# Mutating a minibinder against a phage head completion protein

The target is a phage head completion protein from Bacillota.

Target sequence: MSVNSRMKEVDIYELTEQTSKSGAKKQEWNKIKTILASIYQANQFTSVDNYRNVETTHQALTHYKGLIARKYRVIQGDNKYEVLSIDNNHRLAVISLKEVKLW

Starting binder, 93 residues: SQQFFIEIESDGPESEEEIDQILEKLIRELKLKFGDKVLLDKKSTNGLLIKATTNIIRVILLLADFADEYDVDVDLYPFEEVKDKYGLEPINQ

Structure prediction before any mutation:
């Protein structure tokens, strides 16, 4: 018993910060996991947001519920996304995404 | 608004009539939850075309709960991907 929503591999990157021995801060995006997810275009607003605060362009569905509220990026082939929010309160995790062109 | 084709599958012993009854239950649950924000067109005993003006993610979340409740698999395809395979006509409104 499952929903087959055409889940495919996507790469999850996490932003980490290191301080060098000289005291300089360095931020790096590190791939932490590949998960199965499906990504859909979205046109939703949350009930607590107005237009200026809603940046969601896509949403991902996944069975994986291990993403904690930290800074993530999602990459699938040439498509790149910033994670805006993660909702683990359903049978599937719902990840709100903003598509970006800059990587 | 995009259209999607929903297909119920089971590896279990269910007859075609039992699958048809499960699909009819799915149609009722979709209408109950979404009302006029979904348009539904039953295409076979296990196949249903949907046109949603609501976020399709909300529909998929219902499908996930339904699949678990009735111990079936539920497939969802973009209409354009499968229309020729199944000879589908789009929902018009």
């Amino acid at each position: 018993m499952s929903v087959n929503s055409r889940m495919k591999e996507v790469d999850i990157y996490e932003l980490t910060e290191q301080t060098s021995k000289s005291g300089a801060k360095k931020q790096e995006w590190n791939k932490i996991k590949t998960i199965l997810a499906s990504i859909y275009q979205a046109n939703q607003f949350t009930s607590v947001d107005n237009y200026r605060n809603v940046e969601t362009t896509h949403q991902a569905l996944t069975h994986y519920k291990g993403l904690i509220a930290r800074k993530y990026r999602v990459i699938q082939g040439d498509n790149k996304y910033e994670v805006l929010s993660i909702d683990n309160n359903h049978r599937l995790a719902v990840i709100s995404l903003k598509e970006v062109k800059l990587w | 608004s995009q259209q999607f084709f929903i297909e119920i599958e089971s590896d279990g012993p269910e007859s075609e009539e039992e699958i048809d009854q499960i699909l009819e239950k799915l149609i009722r649950e979709l209408k109950l939850k979404f009302g006029d924000k979904v348009l539904l067109d039953k295409k076979s005993t296990n196949g249903l075309l949907i046109k949603a003006t609501t976020n399709i993610i909300r529909v998929i979340l219902l499908l996930a709960d339904f699949a678990d409740e009735y111990d079936v698999d539920v497939d969802l395809y973009p209409f354009e991907e499968v229309k020729d395979k199944y000879g589908l006509e789009p929902i018009n409104q």

All structures and binding effects described here are model predictions, and experiments might show something different.

## L63→E and E81→D

Mutating binder L63→E and E81→D is predicted to diminish binding greatly. In the parent, L63 in helix 2 grazes target V3, and E81 in helix 3 forms a salt bridge with target R6. The variant cannot be placed reliably on the target. A charge beside valine could be costly, as could an acid too short to reach R6. Both mutations are dropped.

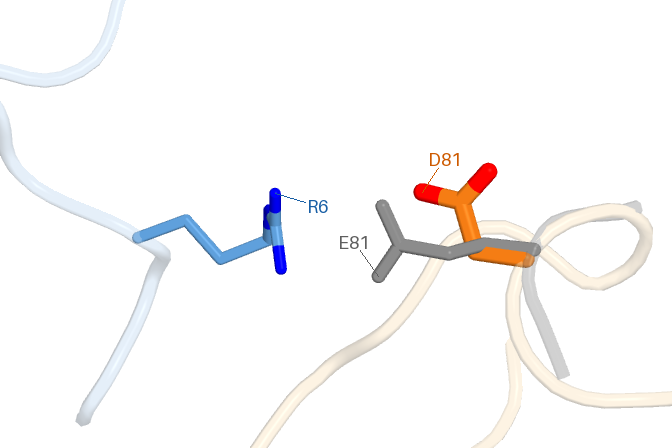
E81→D near target R6, with the variant laid onto the parent's pose; in the close-ups, old side chains are gray, new ones orange and target residues blue. In every panel, a dashed line is a polar contact in that particular model; the text follows the consensus of the predictions, so the two can differ.

## N55→F and L76→F

The N55→F and L76→F variant ranks worse and is set aside. The binder's loop residue N55 donates or accepts a hydrogen bond at target Q59, which phenylalanine's side chain cannot do. L76, in strand 4, pairs with target N4 through its backbone, an arrangement a bulky ring might disturb. With no dependable pose for the variant, both explanations remain guesses.

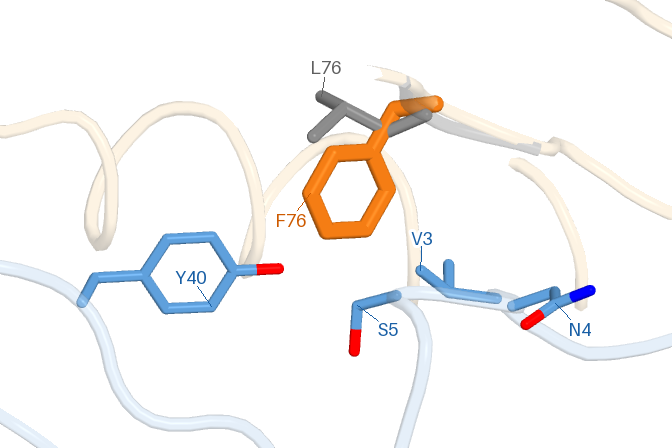
L76→F beside target V3, N4, S5 and Y40, with the variant superposed on the parent's pose.

## D68→F

D68→F, in binder helix 2, is predicted to boost binding. The aspartate packs against target R91 and forms a salt bridge with it; phenylalanine keeps the packing and gives up the bridge. Exposed ion pairs often contribute little, and an aromatic face may suit arginine's long side chain and flat guanidinium group better. This variant becomes the parent.

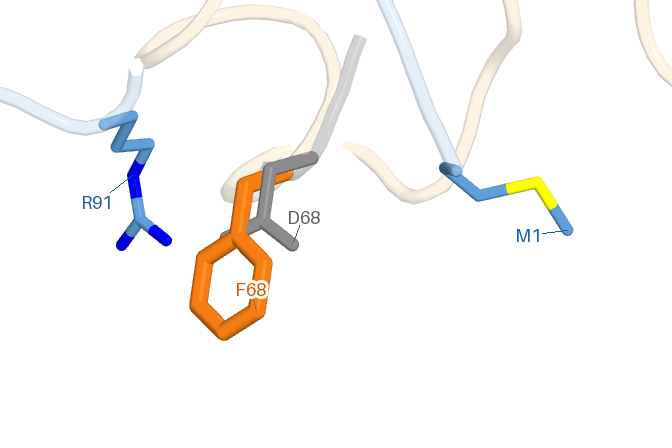
D68→F with target M1 and R91.

## Q93→N

Q93→N leaves predicted affinity essentially unchanged. Neither amide makes a lasting contact with the target from this loop position at the binder's C-terminus, so shortening the side chain has little to affect. The parent keeps Q93.

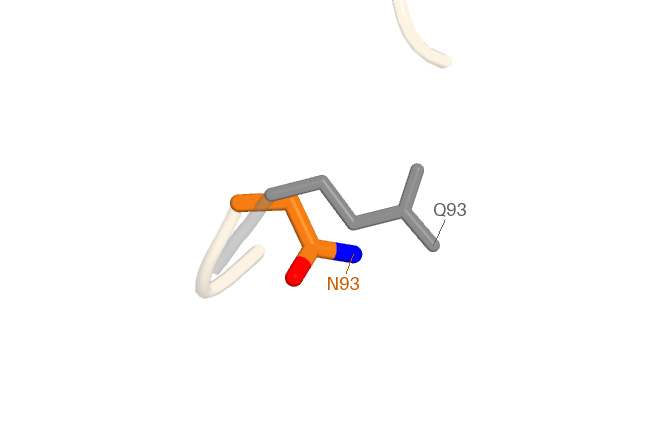
Q93→N, with no target residue near enough to be drawn.

## I56→R and D73→N

With I56→R and D73→N, predicted affinity decreases sharply. I56 in binder helix 2 lies against target Y40, whereas arginine only brushes Y40 and target N43. In strand 4, D73 hydrogen-bonds to the backbone of target S2, while N73 finds no stable partner. Nonpolar packing and a polar contact disappear together, so either could account for the drop. The parent stays.

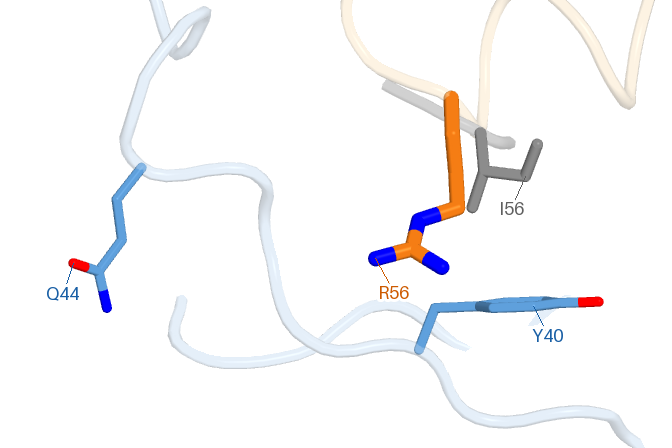
I56→R with target Y40 and Q44.

## F68→Q and V72→F

The combination of F68→Q and V72→F is disfavored by the calculation and discarded. Binder Q68 still packs against target R91 and even adds a hydrogen bond to it. At loop position 72, valine and phenylalanine alike only skim target M1 and S2. The result fits the idea that a ring at 68 is worth more than a polar partner for R91, though F72 may carry its own cost.

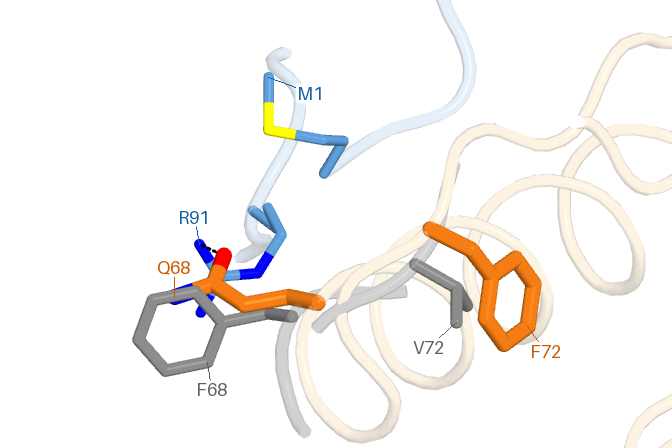
F68→Q and V72→F with target M1 and R91.

## A64→D and D73→N

Predicted affinity increases with A64→D and D73→N. A64 in binder helix 2 packs against target V3 and L92. Aspartate retains those contacts, reaches target S2 and accepts a hydrogen bond from the V3 backbone. It also forms a salt bridge with target R91, to which its own backbone hydrogen-bonds. N73 gives up the bond to the S2 backbone and only lightly touches the target's M1 and S2.

The neighbors adjust: binder L63 and V74 now pack on V3, and D75 hydrogen-bonds to target N4, while D65 loses its salt bridge to R91 and V74 its backbone bond to S2. The network around D64 is the likelier source of the gain, although it is not tested alone. Both mutations are carried forward. Since N73 is tolerated here, I56→R looks more suspect in the earlier pairing.

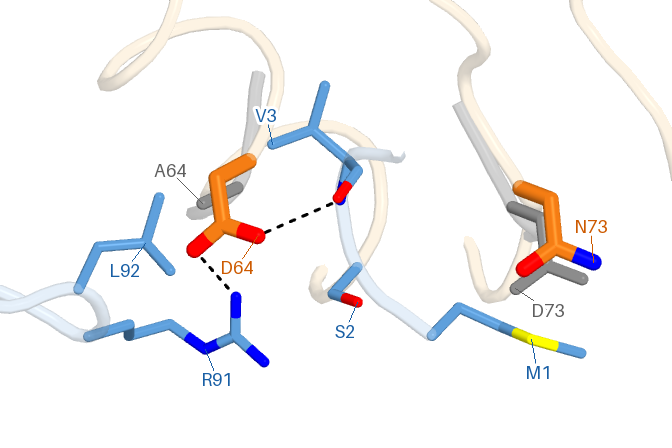
A64→D and D73→N with target M1, S2, V3, R91 and L92.

## I60→W

I60→W makes the binder much less likely to bind, by the model. At this helix 2 position, tryptophan packs against the same target residues as isoleucine: V3, Y40 and L61. The losses are nearby, where binder I56 leaves Y40, L63 leaves V3, and L76 loses its backbone bond to target N4. The indole seems too large for the space and probably wedges the surfaces apart. I60 is retained.

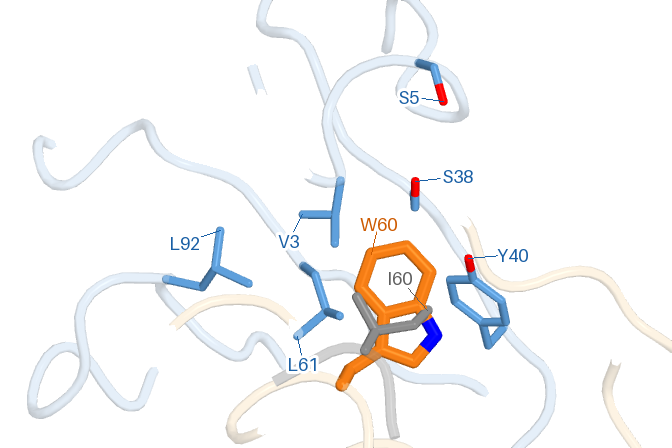
I60→W among target V3, S5, S38, Y40, L61 and L92.

## D64→E and A67→G

The variant carrying D64→E and A67→G, both in binder helix 2, ranks far worse and is not kept. Glutamate preserves the hydrogen bond to the target's V3 backbone, but loses the V3 packing and both the salt bridge and the backbone bond to target R91. A67 rests on target S2, whereas glycine just grazes M1. Strand 4 loosens as well: binder V74 lets go of target V3 and N4, and D75 of N4. The longer acid may fit poorly, and glycine may also weaken the helix.

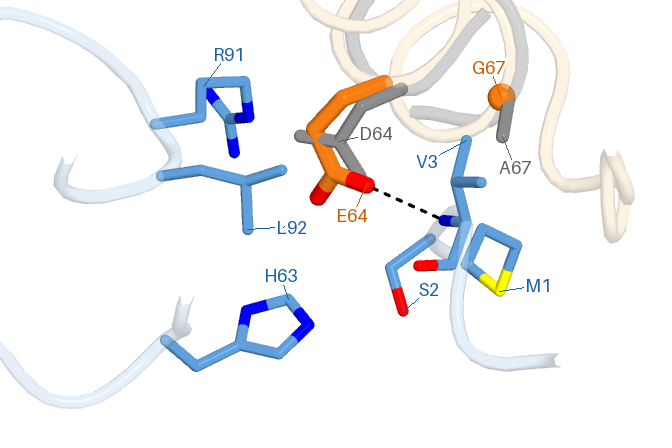
D64→E and A67→G with target M1, S2, V3, H63, R91 and L92.

## I57→F and V74→S

Together, I57→F and V74→S are strongly disfavored by the calculation. I57 in binder helix 2 nestles among target Y40, Q59, L61 and V94, where a ring may be too bulky. V74 in strand 4 packs on target V3 and pairs with the N4 backbone; serine offers less nonpolar surface and is a poorer strand former. No convincing complex emerges to tell these effects apart, and the parent stands.

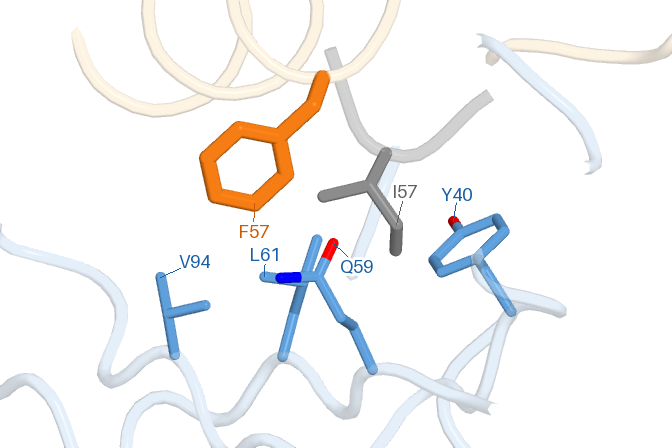
I57→F with target Y40, Q59, L61 and V94.

## F4→W and V72→Y

Introducing F4→W and V72→Y is predicted to diminish binding severely. Both binder positions are peripheral in the parent, with F4 in strand 1 just reaching target Y40 and V72 skimming target M1 and S2. The variant's placement is uncertain, and such light contacts do not explain the loss. The larger rings might disturb the binder's own fold. Neither is adopted.

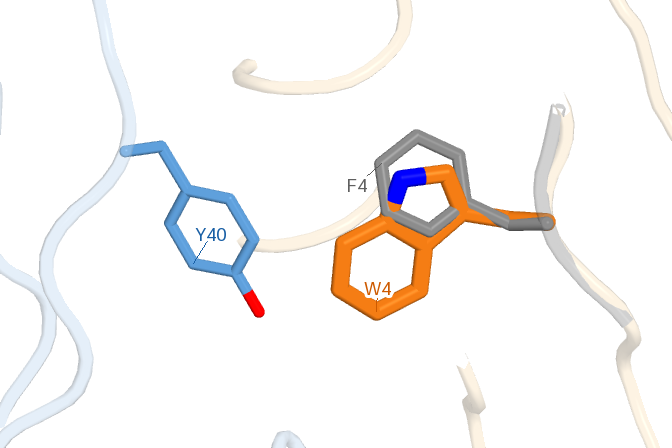
F4→W near target Y40, with the variant overlaid on the parent's pose.

## N55→L and I57→L

With N55→L and I57→L, the design ranks much worse. Binder L55 cannot make asparagine's hydrogen bond to target Q59 and merely brushes target A42. L57 still packs on the target's Q59 and L61 but loses Y40 and V94. Leucine and isoleucine are the same size, so branching may matter at 57, though the missing hydrogen bond could contribute as much. The parent is unchanged.

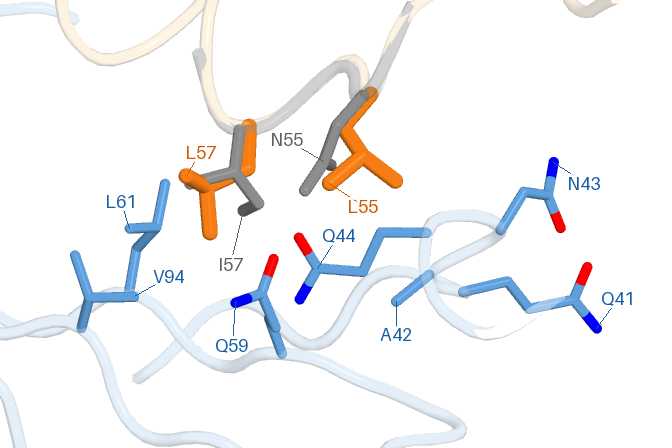
I57→L and N55→L with target Q41, A42, N43, Q44, Q59, L61 and V94.

## I57→V and D65→E

I57→V with D65→E is favored by the calculation and gives a new parent. Valine is smaller than isoleucine but shares its β-branch, and it keeps the packing on target Y40, Q59, L61 and V94. Farther along binder helix 2, D65 hardly reaches target R91, whereas the longer glutamate packs against it. Glutamate is also the better helix former. A more comfortable fit at 57, the added reach at 65, or both could explain the gain.

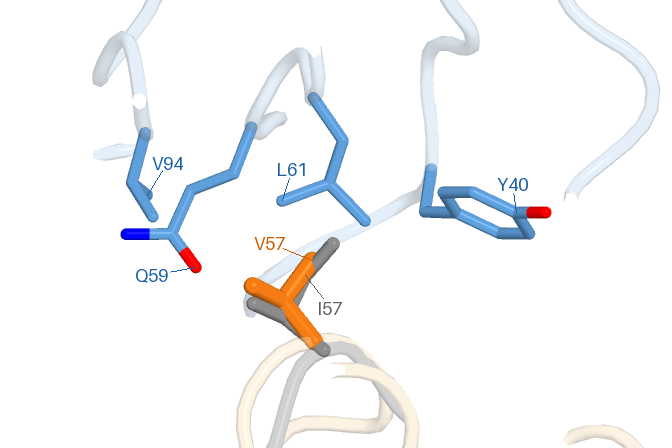
I57→V with target Y40, Q59, L61 and V94.

## L61→M and D64→Q

Predicted affinity decreases steeply for L61→M with D64→Q, and the pose becomes unreliable. The binder's L61, in helix 2, packs on target H90 and V94, a fit that flexible methionine may not reproduce. Glutamine at 64 lacks the charge for the salt bridge to target R91 and, like glutamate, is longer than aspartate. That hints again at a need for a short side chain, without isolating it. Both mutations are rejected.

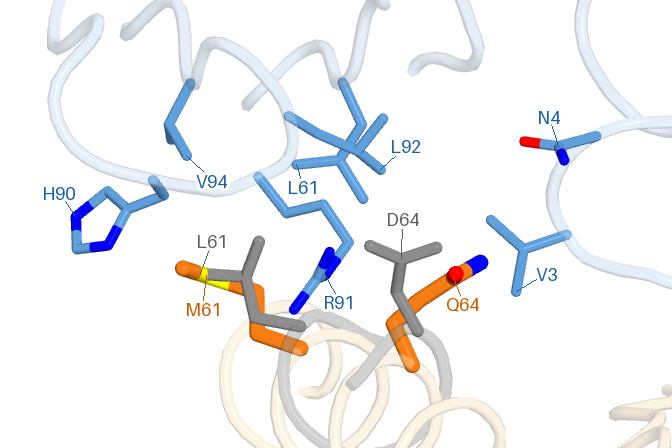
D64→Q and L61→M with target V3, N4, L61, H90, R91, L92 and V94.

## D11→V and V72→N

A binder with D11→V and V72→N is far less likely to bind, by the model, so the parent is retained. Both residues sit in binder loops, D11 grazing target M1 and V72 grazing M1 and S2. The variant has no well-defined bound position, and these marginal contacts offer no explanation. Altered loop conformation is one possibility.

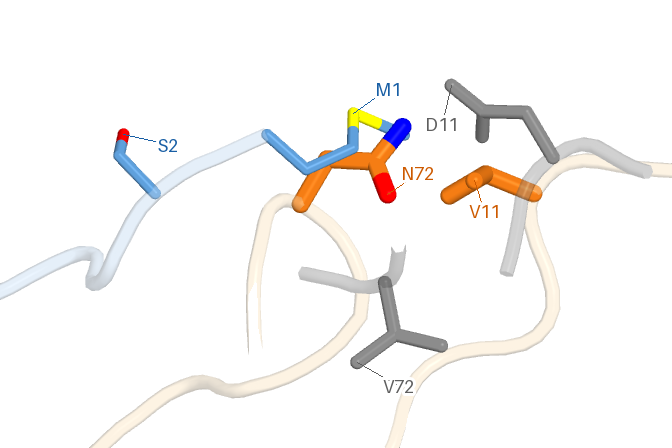
V72→N and D11→V near target M1 and S2, with the variant laid onto the parent's pose.

## L61→Y and L76→F

Pairing L61→Y with L76→F is predicted to diminish binding drastically. Tyrosine may crowd the spot where binder L61 meets target H90 and V94. In this parent, L76 packs on target Y40 as well as pairing with the N4 backbone. As with the earlier F76 variant, no trustworthy pose results, which casts suspicion on that ring, although each time it comes with another mutation. Both leucines stay.

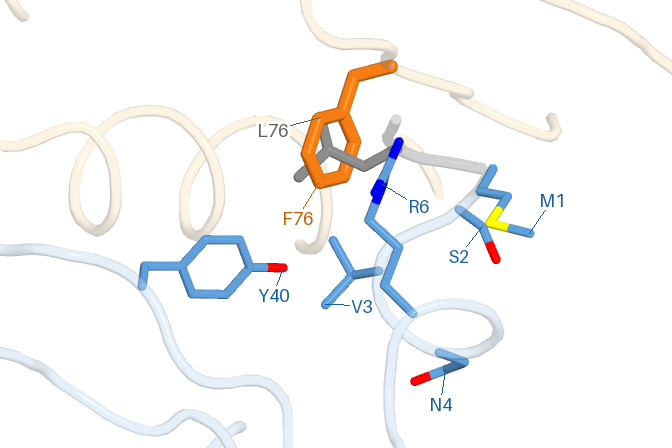
L76→F with target M1, S2, V3, N4, R6 and Y40.

## V72→T and D75→Q

The V72→T and D75→Q variant ranks about level with the parent. Threonine, similar in shape to valine, makes the same glancing contact with target M1 and S2. Q75 in binder strand 4 keeps the hydrogen bond to target N4 and adds packing against it. Binder D64 gains a hydrogen bond to S2, while I60 loses its packing on target V3. These changes may roughly cancel, and the mutations are not carried forward.

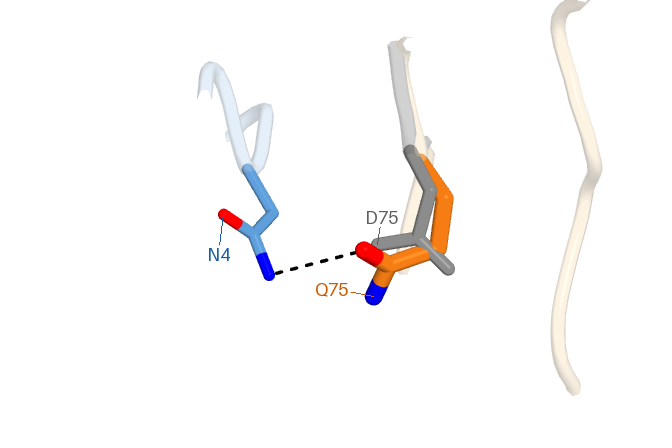
D75→Q with target N4.

## The final design and what the target wants

The best design carries I57→V, A64→D, D65→E, D68→F and D73→N. It ranks far better than the start, and its interface is predicted with confidence.

Final sequence: SQQFFIEIESDGPESEEEIDQILEKLIRELKLKFGDKVLLDKKSTNGLLIKATTNIVRVILLLDEFAFEYDVNVDLYPFEEVKDKYGLEPINQ

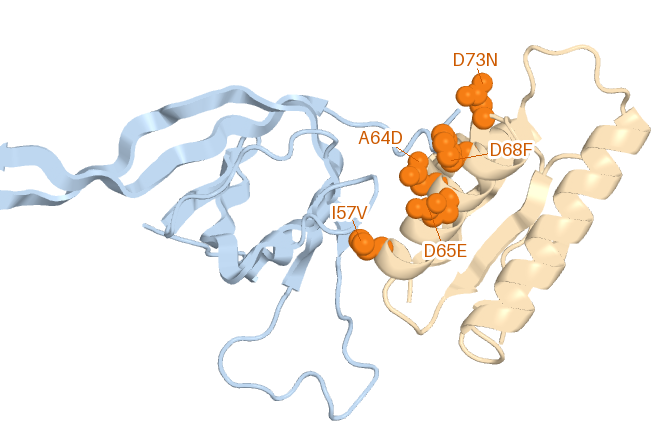
The final complex, with the target pale blue, the binder pale orange and the side chains that differ from the start as orange spheres.

The predictions favor modest aliphatic side chains on helix 2 against the target's V3, Y40, L61 and V94: isoleucine at binder 56 and 60, a β-branched residue such as valine at 57, and leucine at 61 and 63. Beside them, binder N55 supplies a polar partner for target Q59. Tryptophan at 60 is clearly disfavored, and variants with rings at 57, 61 or 76, or arginine at 56, also fare badly, though always alongside another mutation.

Around target R91, the calculation favors a short acid at binder 64 that can also reach the target's V3 backbone, with glutamate at 65 and an aromatic ring at 68. Of these, only the benefit of F68 is shown by a single mutation. Variants that lengthen residue 64 rank far worse.

Finally, the favored designs hold strand 4 against the target's N-terminal segment. Binder V74 and L76 pair with the N4 backbone, position 75 offers N4 a hydrogen bond from either an acid or an amide, and A67 and E81 meet target S2 and R6 on the flanks. Light contact is no guarantee of freedom to mutate: at binder 72, only the variant with valine-like threonine holds its predicted affinity.